The target was the bacterial SsrA-binding protein.

Target sequence: MSAEISVNRKALRDYHILERFEAGLELKGTEVKSIRLGLANINNAFARVENGQAYVYDIDIQPYVRASFEQHESKRIRRLLLHKQEIDRLFGQTQIKGHTLVALRLYWKDARVKIEIAVGKGKEAGDKRQDLKAKATKRETDREVARFNKKHA

Starting minibinder sequence: MEELKKLLEEAIKIEDNLDDIITDFWKNSLKYEGDEEYDEDWKRADKQSMVITPIVPILEKLLQ

A model of the two together, with the target as the first chain:
């Protein structure tokens, strides 16, 4: 049962993919049902490494409407299941200027949901335009990471 | 009528229990990667979930 669930075509278009990692994803049972029903979308998903753990943001797994009373939040932050060595490597990659972590694909592998995390570098469209865009994105990202760390510390 | 209501209640309870079992499985999936006995337990719960999940709306429609 090897099948794609969702593909982040925006990331594949916008980034040079430098390195890929296959990760597990910590899911709730209600989320697995939603994935089987085609209610998962990874188009805006990205990853962060914080406090020795890796997390993915903005995977949209819509609630299964008729699930039991316990429903999941559609875009909750989810833990990536990676070995420590892989987490350390991802952390090191985030320290390199211009590198970012994006989620490329969500898929089934041997009855398990897997997510492909990539180290990407934004594709150049023009020197001035690319430089201005990269600076703005980095600034916004750094502020969001700082807020997240403060909230979760 | 009464029996259909009881069947629906039991189906929902089973669905909820299976959702919890599956949630617990995924928390430990990296630790037990490659463990055939662990995978068989998950596959069994998953098969049961795929059976019970569509039954609930059928029972709800019959009770309308």
């Amino acid at each position: 049962m090897s099948a794609e669930i969702s593909v982040n075509r925006k990331a594949l278009r916008d980034y040079h993919i430098l390195e890929r990692f296959e990760a597990g994803l910590e899911l709730k049972g209600t989320e697995v049902k939603s994935i089987r029903l085609g209610l998962a979308n990874i188009n805006n998903a990205f990853a962060r490494v914080e406090n020795g753990q890796a997390y993915v943001y903005d995977i949209d797994i819509q609630p299964y409407v008729r699930a039991s009373f316990e429903q999941h939040e559609s875009k909750r932050i989810r833990r990536l299941l990676l070995h420590k060595q892989e987490i350390d490597r991802l952390f090191g990659q985030t320290q390199i200027k211009g590198h970012t972590l994006v989620a490329l694909r969500l898929y089934w592998k041997d009855a398990r949901v897997k997510i492909e995390i990539a180290v990407g570098k934004g594709k150049e469209a023009g020197d001035k335009r690319q430089d201005l865009k990269a600076k703005a994105t980095k600034r916004e990202t750094d502020r969001e990471v700082a807020r997240f760390n403060k909230k979760h510390a | 009528m009464e029996e259909l209501k009881k069947l629906l209640e039991e189906a929902i309870k089973i669905e909820d229990n299976l959702d919890d079992i599956i949630t617990d499985f995924w928390k430990n999936s990296l630790k037990y990667e490659g463990d055939e006995e662990y995978d068989e337990d998950w596959k069994r719960a998953d098969k049961q979930s795929m059976v019970i999940t569509p039954i609930v709306p059928i029972l709800e429609k019959l009770l309308q």

All structures and binding outcomes described here were predicted computationally, and none came from an experiment.

## Step 1: D46F and P57M

The first step combined D46F and P57M in the binder's second helix. Asp46 had formed a salt bridge with target Arg36, whereas Pro57 had no persistent partner. The modelled interface was plausibly as stable as before, and the starting design remained the current lead. Phe46 lay against target Val32 and Arg36, and Met57 against target Arg66, so nonpolar contact may have offset the lost charge pair.

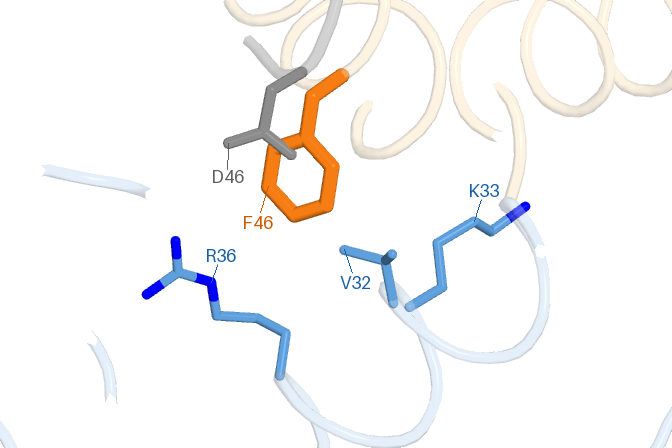
D46F is shown with the old side chain in gray, the new one in orange, and target Val32, Lys33 and Arg36 in blue. Throughout, dashed lines are the polar contacts of just the one model drawn; the description keeps to bonds found in a majority of the models.

## Step 2: P57M

P57M was next tried alone, again replacing the unengaged proline. Under this substitution, predicted binding was essentially unaffected, and it was not kept. Met57 only grazed target Tyr64, and a new salt bridge between binder Glu60 and target Arg66 brought no evident net benefit.

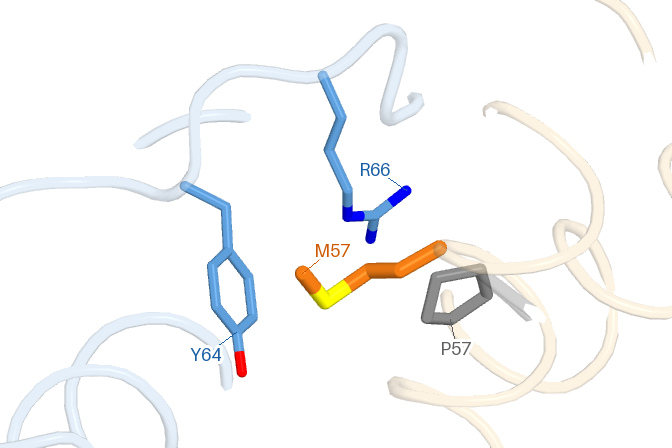
P57M is shown with target Tyr64 and Arg66.

## Step 3: D19S and L30F

D19S and L30F altered the first helix. Asp19 had touched target Thr30 and paired with Lys33, while Leu30 had rested on target Leu81, Leu82 and His83. Together the substitutions likely disfavored complex formation and were discarded. The binder could not be placed reliably, leaving lost charge and added bulk as possible causes that could not be separated.

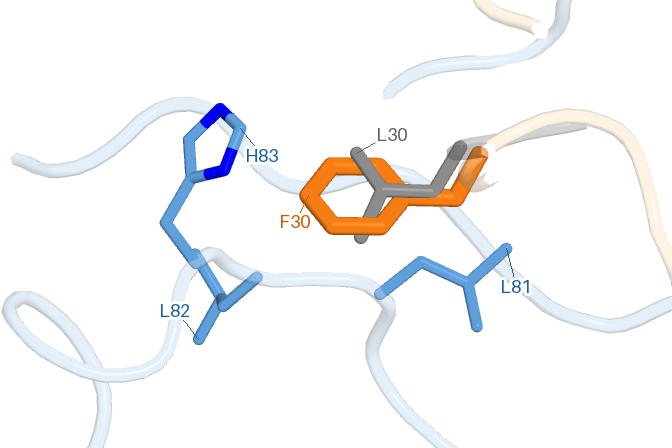
L30F is shown with target Leu81, Leu82 and His83.

## Step 4: Y38Q and M50W

In the second helix, Y38Q replaced a tyrosine that brushed target Arg112, and M50W a methionine lying against target Arg36. The predicted interface was plausibly less stable, so neither was retained. No dependable binding arrangement emerged to show which substitution was responsible.

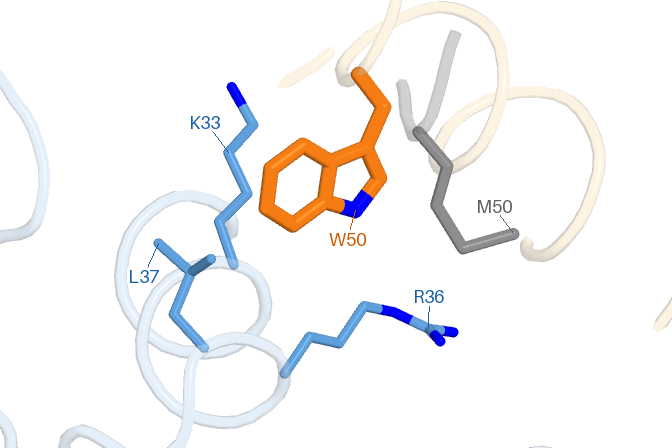
M50W is shown with target Lys33, Arg36 and Leu37.

## Step 5: F25M

F25M exchanged a first-helix ring that had no lasting target contact for a flexible side chain. Computed binding was about the same, and the current lead stood. Met25 was equally unengaged. Elsewhere, binder Trp42 gained contact with target Arg112, while losses included the salt bridge from binder Glu33 to target Lys114.

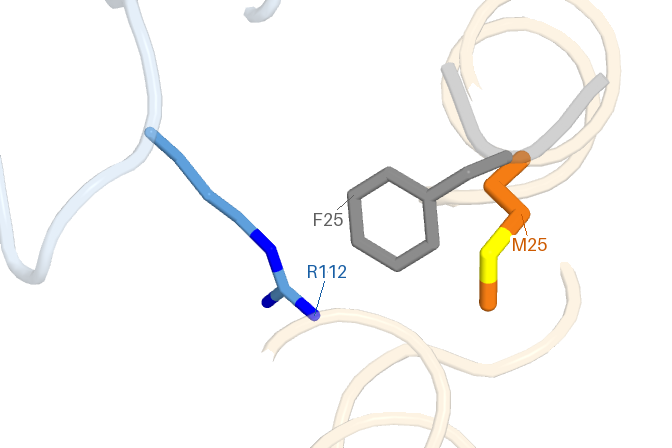
F25M is shown with target Arg112.

## Step 6: E15A

E15A removed a first-helix carboxylate that had formed a salt bridge with target Lys33. The substitution likely hindered complex formation and was rejected. Although the variant's position on the target was uncertain, this single change suggested that pairing with the lysine helped to anchor the helix.

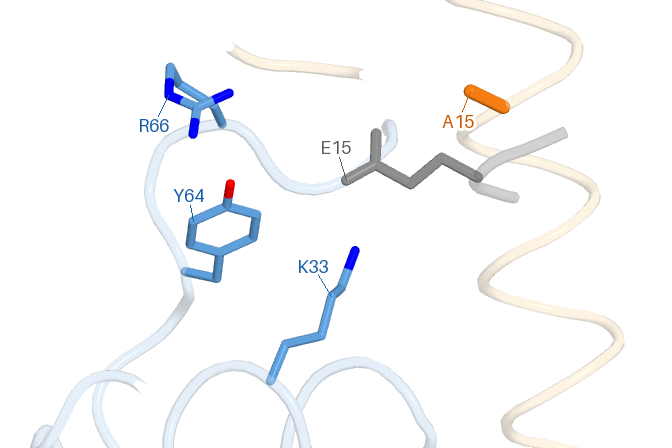
E15A, laid onto the earlier design's pose, is shown with target Lys33, Tyr64 and Arg66.

## Step 7: T23A and D39Q

T23A and D39Q changed one residue in each helix. Thr23 had touched target Lys28 and hydrogen-bonded to the Gly29 backbone, and Asp39 had paired with target Arg112. The resulting interface was predicted to be less stable, and both were dropped. The bound geometry was unresolved, but alanine lacks the hydroxyl and glutamine the charge, so either loss could have contributed.

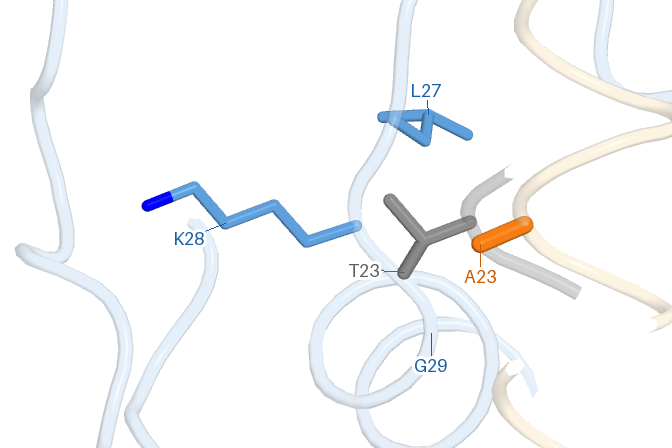
T23A is shown with target Leu27, Lys28 and Gly29.

## Step 8: Y38F

Y38F removed only the hydroxyl from the second-helix tyrosine that lightly touched target Arg112. Under this substitution, predicted binding was far better, and the variant became the current lead.

Phe38 itself made no consistent target contact. Target Arg112 gained contact with binder Trp42 and a salt bridge with binder Asp46, while binder Ser29, Glu33 and Trp42 each lost a polar interaction. Removing the hydroxyl may have let the arginine settle against the second helix. The contacts did not explain the size of the gain, however, since the same Trp42 contact had appeared without benefit in step 5.

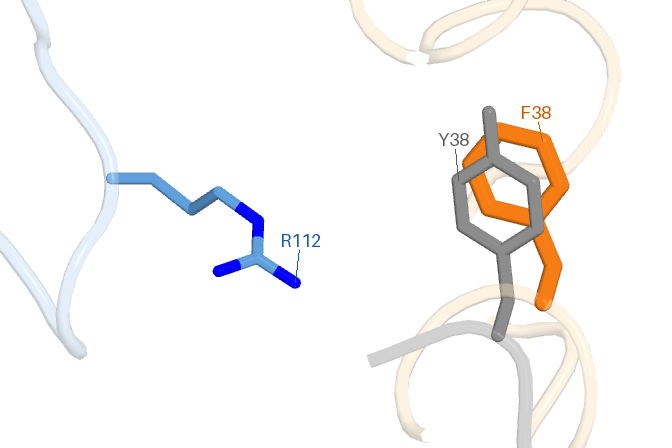
Y38F is shown with target Arg112.

## Step 9: D16E and W26Y

D16E and W26Y were introduced in the first helix. In the current lead, Asp16 hydrogen-bonded to target Ser68, and Trp26 sat among target Leu25, Leu27, Val32, Arg112 and Val113. The pair likely favored complex formation, and both were carried forward with Y38F.

Glu16 had no regular partner. Tyr26 stayed against target Leu27, Val32 and Val113 and added a hydrogen bond to the Val113 backbone. Binder Asp39 also moved against target Arg112, and binder Val56 against target Arg66. Tyrosine plausibly suited a nonpolar patch with an accessible backbone group, although its effect was not isolated from that of D16E.

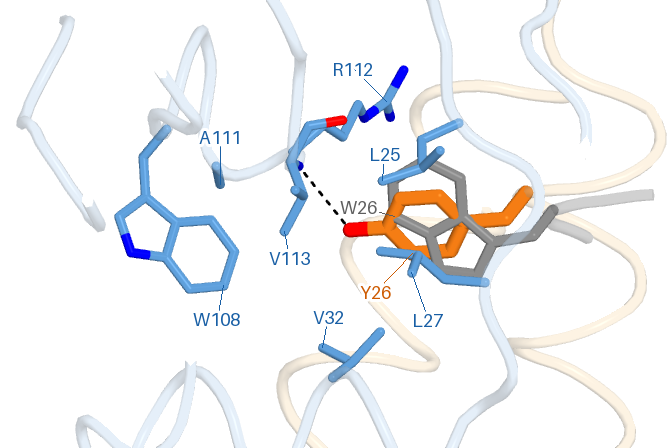
W26Y is shown with target residues including Leu27, Val32, Arg112 and Val113.

## Step 10: S29L and L30M

S29L and L30M lay near the end of the first helix, where Ser29 skimmed target Leu81 and Leu30 covered target Leu81, Leu82 and His83. The modelled interface was plausibly far less stable, and the pair was discarded. Met30 kept the same partners and Leu29 reached target Leu81 and Arg112, but binder Asp39 lost its backbone hydrogen bond and packing with that arginine. Bulk at position 29 may have disturbed the arginine, though a cost from methionine could not be excluded.

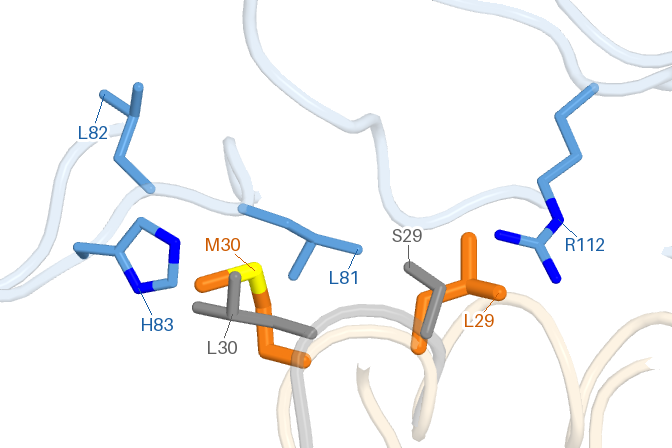
S29L and L30M are shown with target Leu81, Leu82, His83 and Arg112.

## Step 11: D19S and T23N

D19S was now combined with T23N, one helical turn away. Asp19 had contacted target Gly29 and Thr30 and paired with Lys33, while Thr23 had touched target Lys28 and bonded to the Gly29 backbone. Under these substitutions, computed binding was far worse, and neither was kept. Ser19 bonded to the backbone of target Thr30 and touched Phe69, and Asn23 still met target Lys28. These contacts apparently could not replace the original salt bridge and hydrogen bond, whose separate contributions remained unknown.

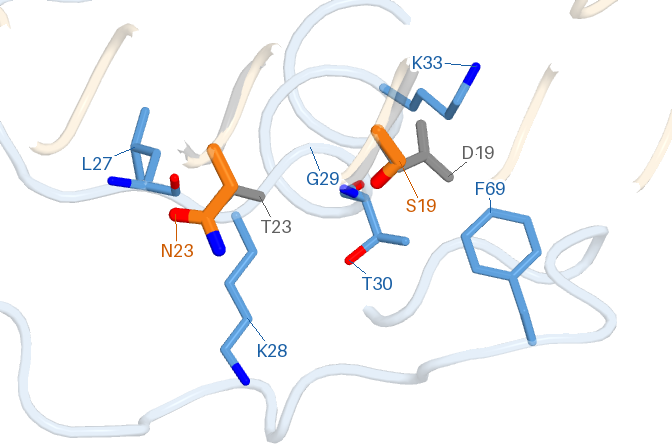
D19S and T23N are shown with target residues including Lys28, Gly29, Thr30, Lys33 and Phe69.

## Step 12: Y26L

Y26L replaced the tyrosine that spanned target Leu27, Val32 and Val113 and bonded to the Val113 backbone. It likely disfavored complex formation strongly, so tyrosine was retained. Leu26 reached only target Leu27, and binder Asp39 again lost its packing and backbone hydrogen bond with target Arg112. Hydrophobicity alone seemed insufficient without the reach of an aromatic ring.

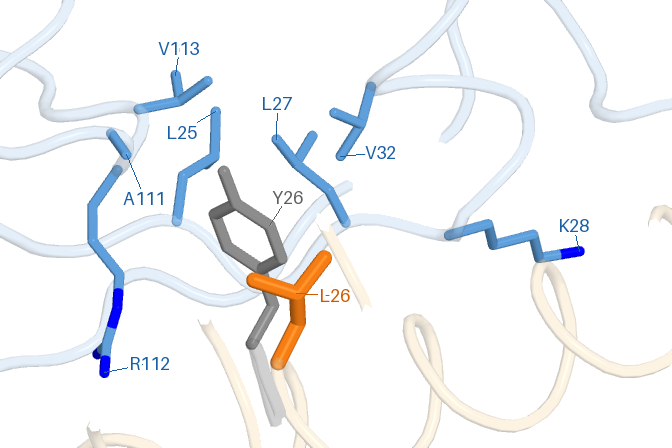
Y26L is shown with target residues including Leu27, Val32, Arg112 and Val113.

## Step 13: L30E

L30E put a charge where leucine had rested on target Leu81, Leu82 and His83. The predicted interface was plausibly less stable, and the substitution was rejected. Glu30 made only glancing contact with those residues and target Arg79. A carboxylate, which is costly to strip of water, was probably a poor match for this largely nonpolar patch.

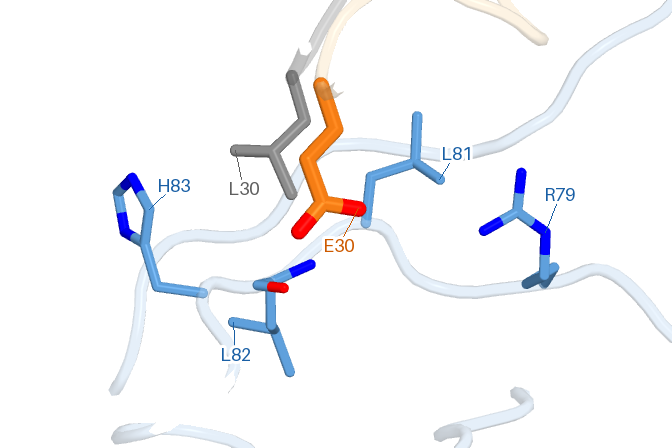
L30E is shown with target Arg79, Leu81, Leu82 and His83.

## Step 14: E60Y

E60Y replaced a glutamate late in the second helix that had made marginal contact with target Arg66. Binding was expected to be largely unaffected, and the current lead was unchanged. Tyr60 lay against the arginine, suggesting that extra contact at this edge offered little net advantage.

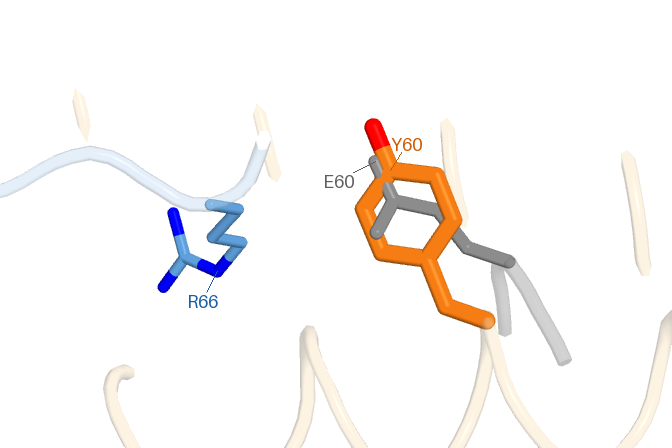
E60Y is shown with target Arg66.

## Step 15: D46I

D46I put a branched nonpolar side chain in place of the aspartate paired with target Arg36. It likely left complex formation much as before and was not adopted. Ile46 met target Ala111, and binder Lys43 met target Arg112. As with phenylalanine in step 1, packing appeared able to stand in for the salt bridge.

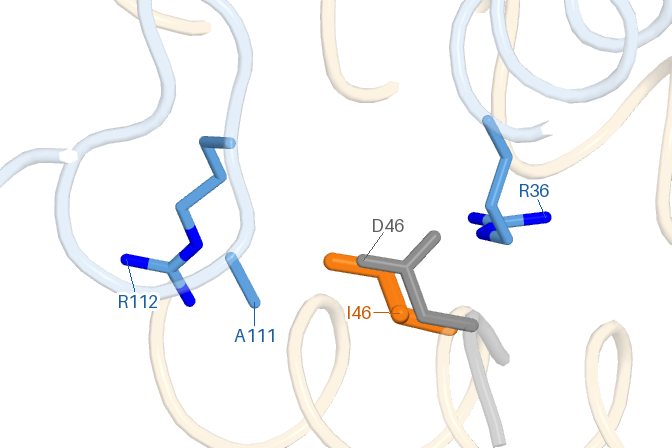
D46I is shown with target Arg36, Ala111 and Arg112.

## Step 16: Y26E

Y26E introduced an acid where the tyrosine ring contacted target Leu27, Val32 and Val113. The modelled interface was plausibly far less stable, and the variant was set aside. Glu26 kept only target Leu27. Binder Asp46 gained a salt bridge with target Arg112, but binder Asp39 lost the same contacts as in step 12. The resemblance to Y26L pointed to loss of the ring as a shared cause.

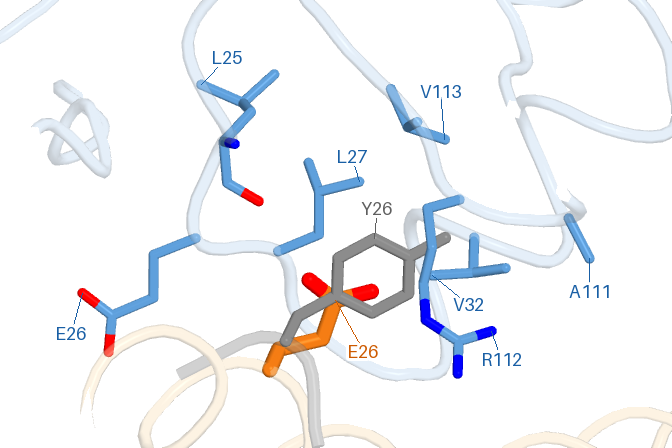
Y26E is shown with target residues including Glu26, Leu27, Val32 and Val113.

## Step 17: V56E

V56E replaced a second-helix valine lying against target Arg66. Under this substitution, predicted binding was worse, and valine was kept. Glu56 touched the arginine without forming a salt bridge, while binder Glu15 lost its own bridge to that residue. The added acid may therefore have disrupted an existing pair without supplying another.

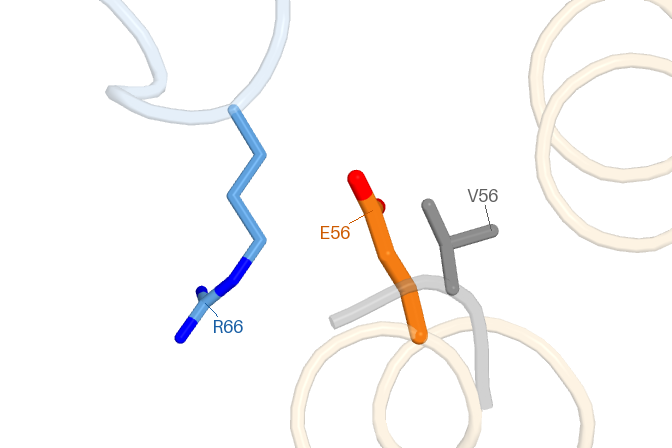
V56E is shown with target Arg66.

## The final design and the target's preferences

The best design overall was that of step 9, carrying D16E, W26Y and Y38F. It was predicted to bind far better than the starting design, with a confidently modelled interface.

Final sequence: MEELKKLLEEAIKIEENLDDIITDFYKNSLKYEGDEEFDEDWKRADKQSMVITPIVPILEKLLQ

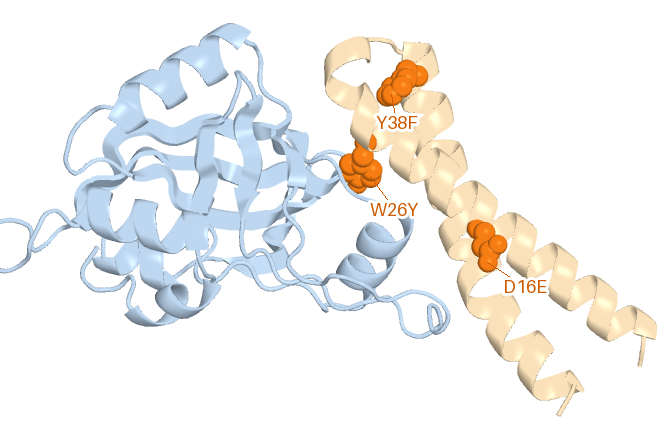
The final complex is shown with the target in pale blue, the binder in pale orange, and the side chains that differ from the start as orange spheres.

On the binder's first helix, the predictions favored an aromatic residue at position 26 against target Leu27, Val32 and Val113, with tyrosine also bonding to the backbone, and leucine at position 30 against target Leu81, Leu82 and His83. They also favored an acid at position 15 near target Lys33 and Arg66. Binder Asp19, paired with target Lys33, and binder Thr23, bonded to target Gly29, appeared worth preserving, although the evidence came only from double substitutions.

On the second helix, the predictions strongly preferred phenylalanine to tyrosine at position 38, apparently through an indirect effect. They were also consistent with keeping binder Asp39 close against target Arg112. Binder positions 25, 46, 57 and 60 tolerated the replacements tried. The changes to avoid, on these predictions, were removing the ring at position 26 or the charge at 15, placing glutamate at 30 or 56 and, less certainly, adding bulk at 29.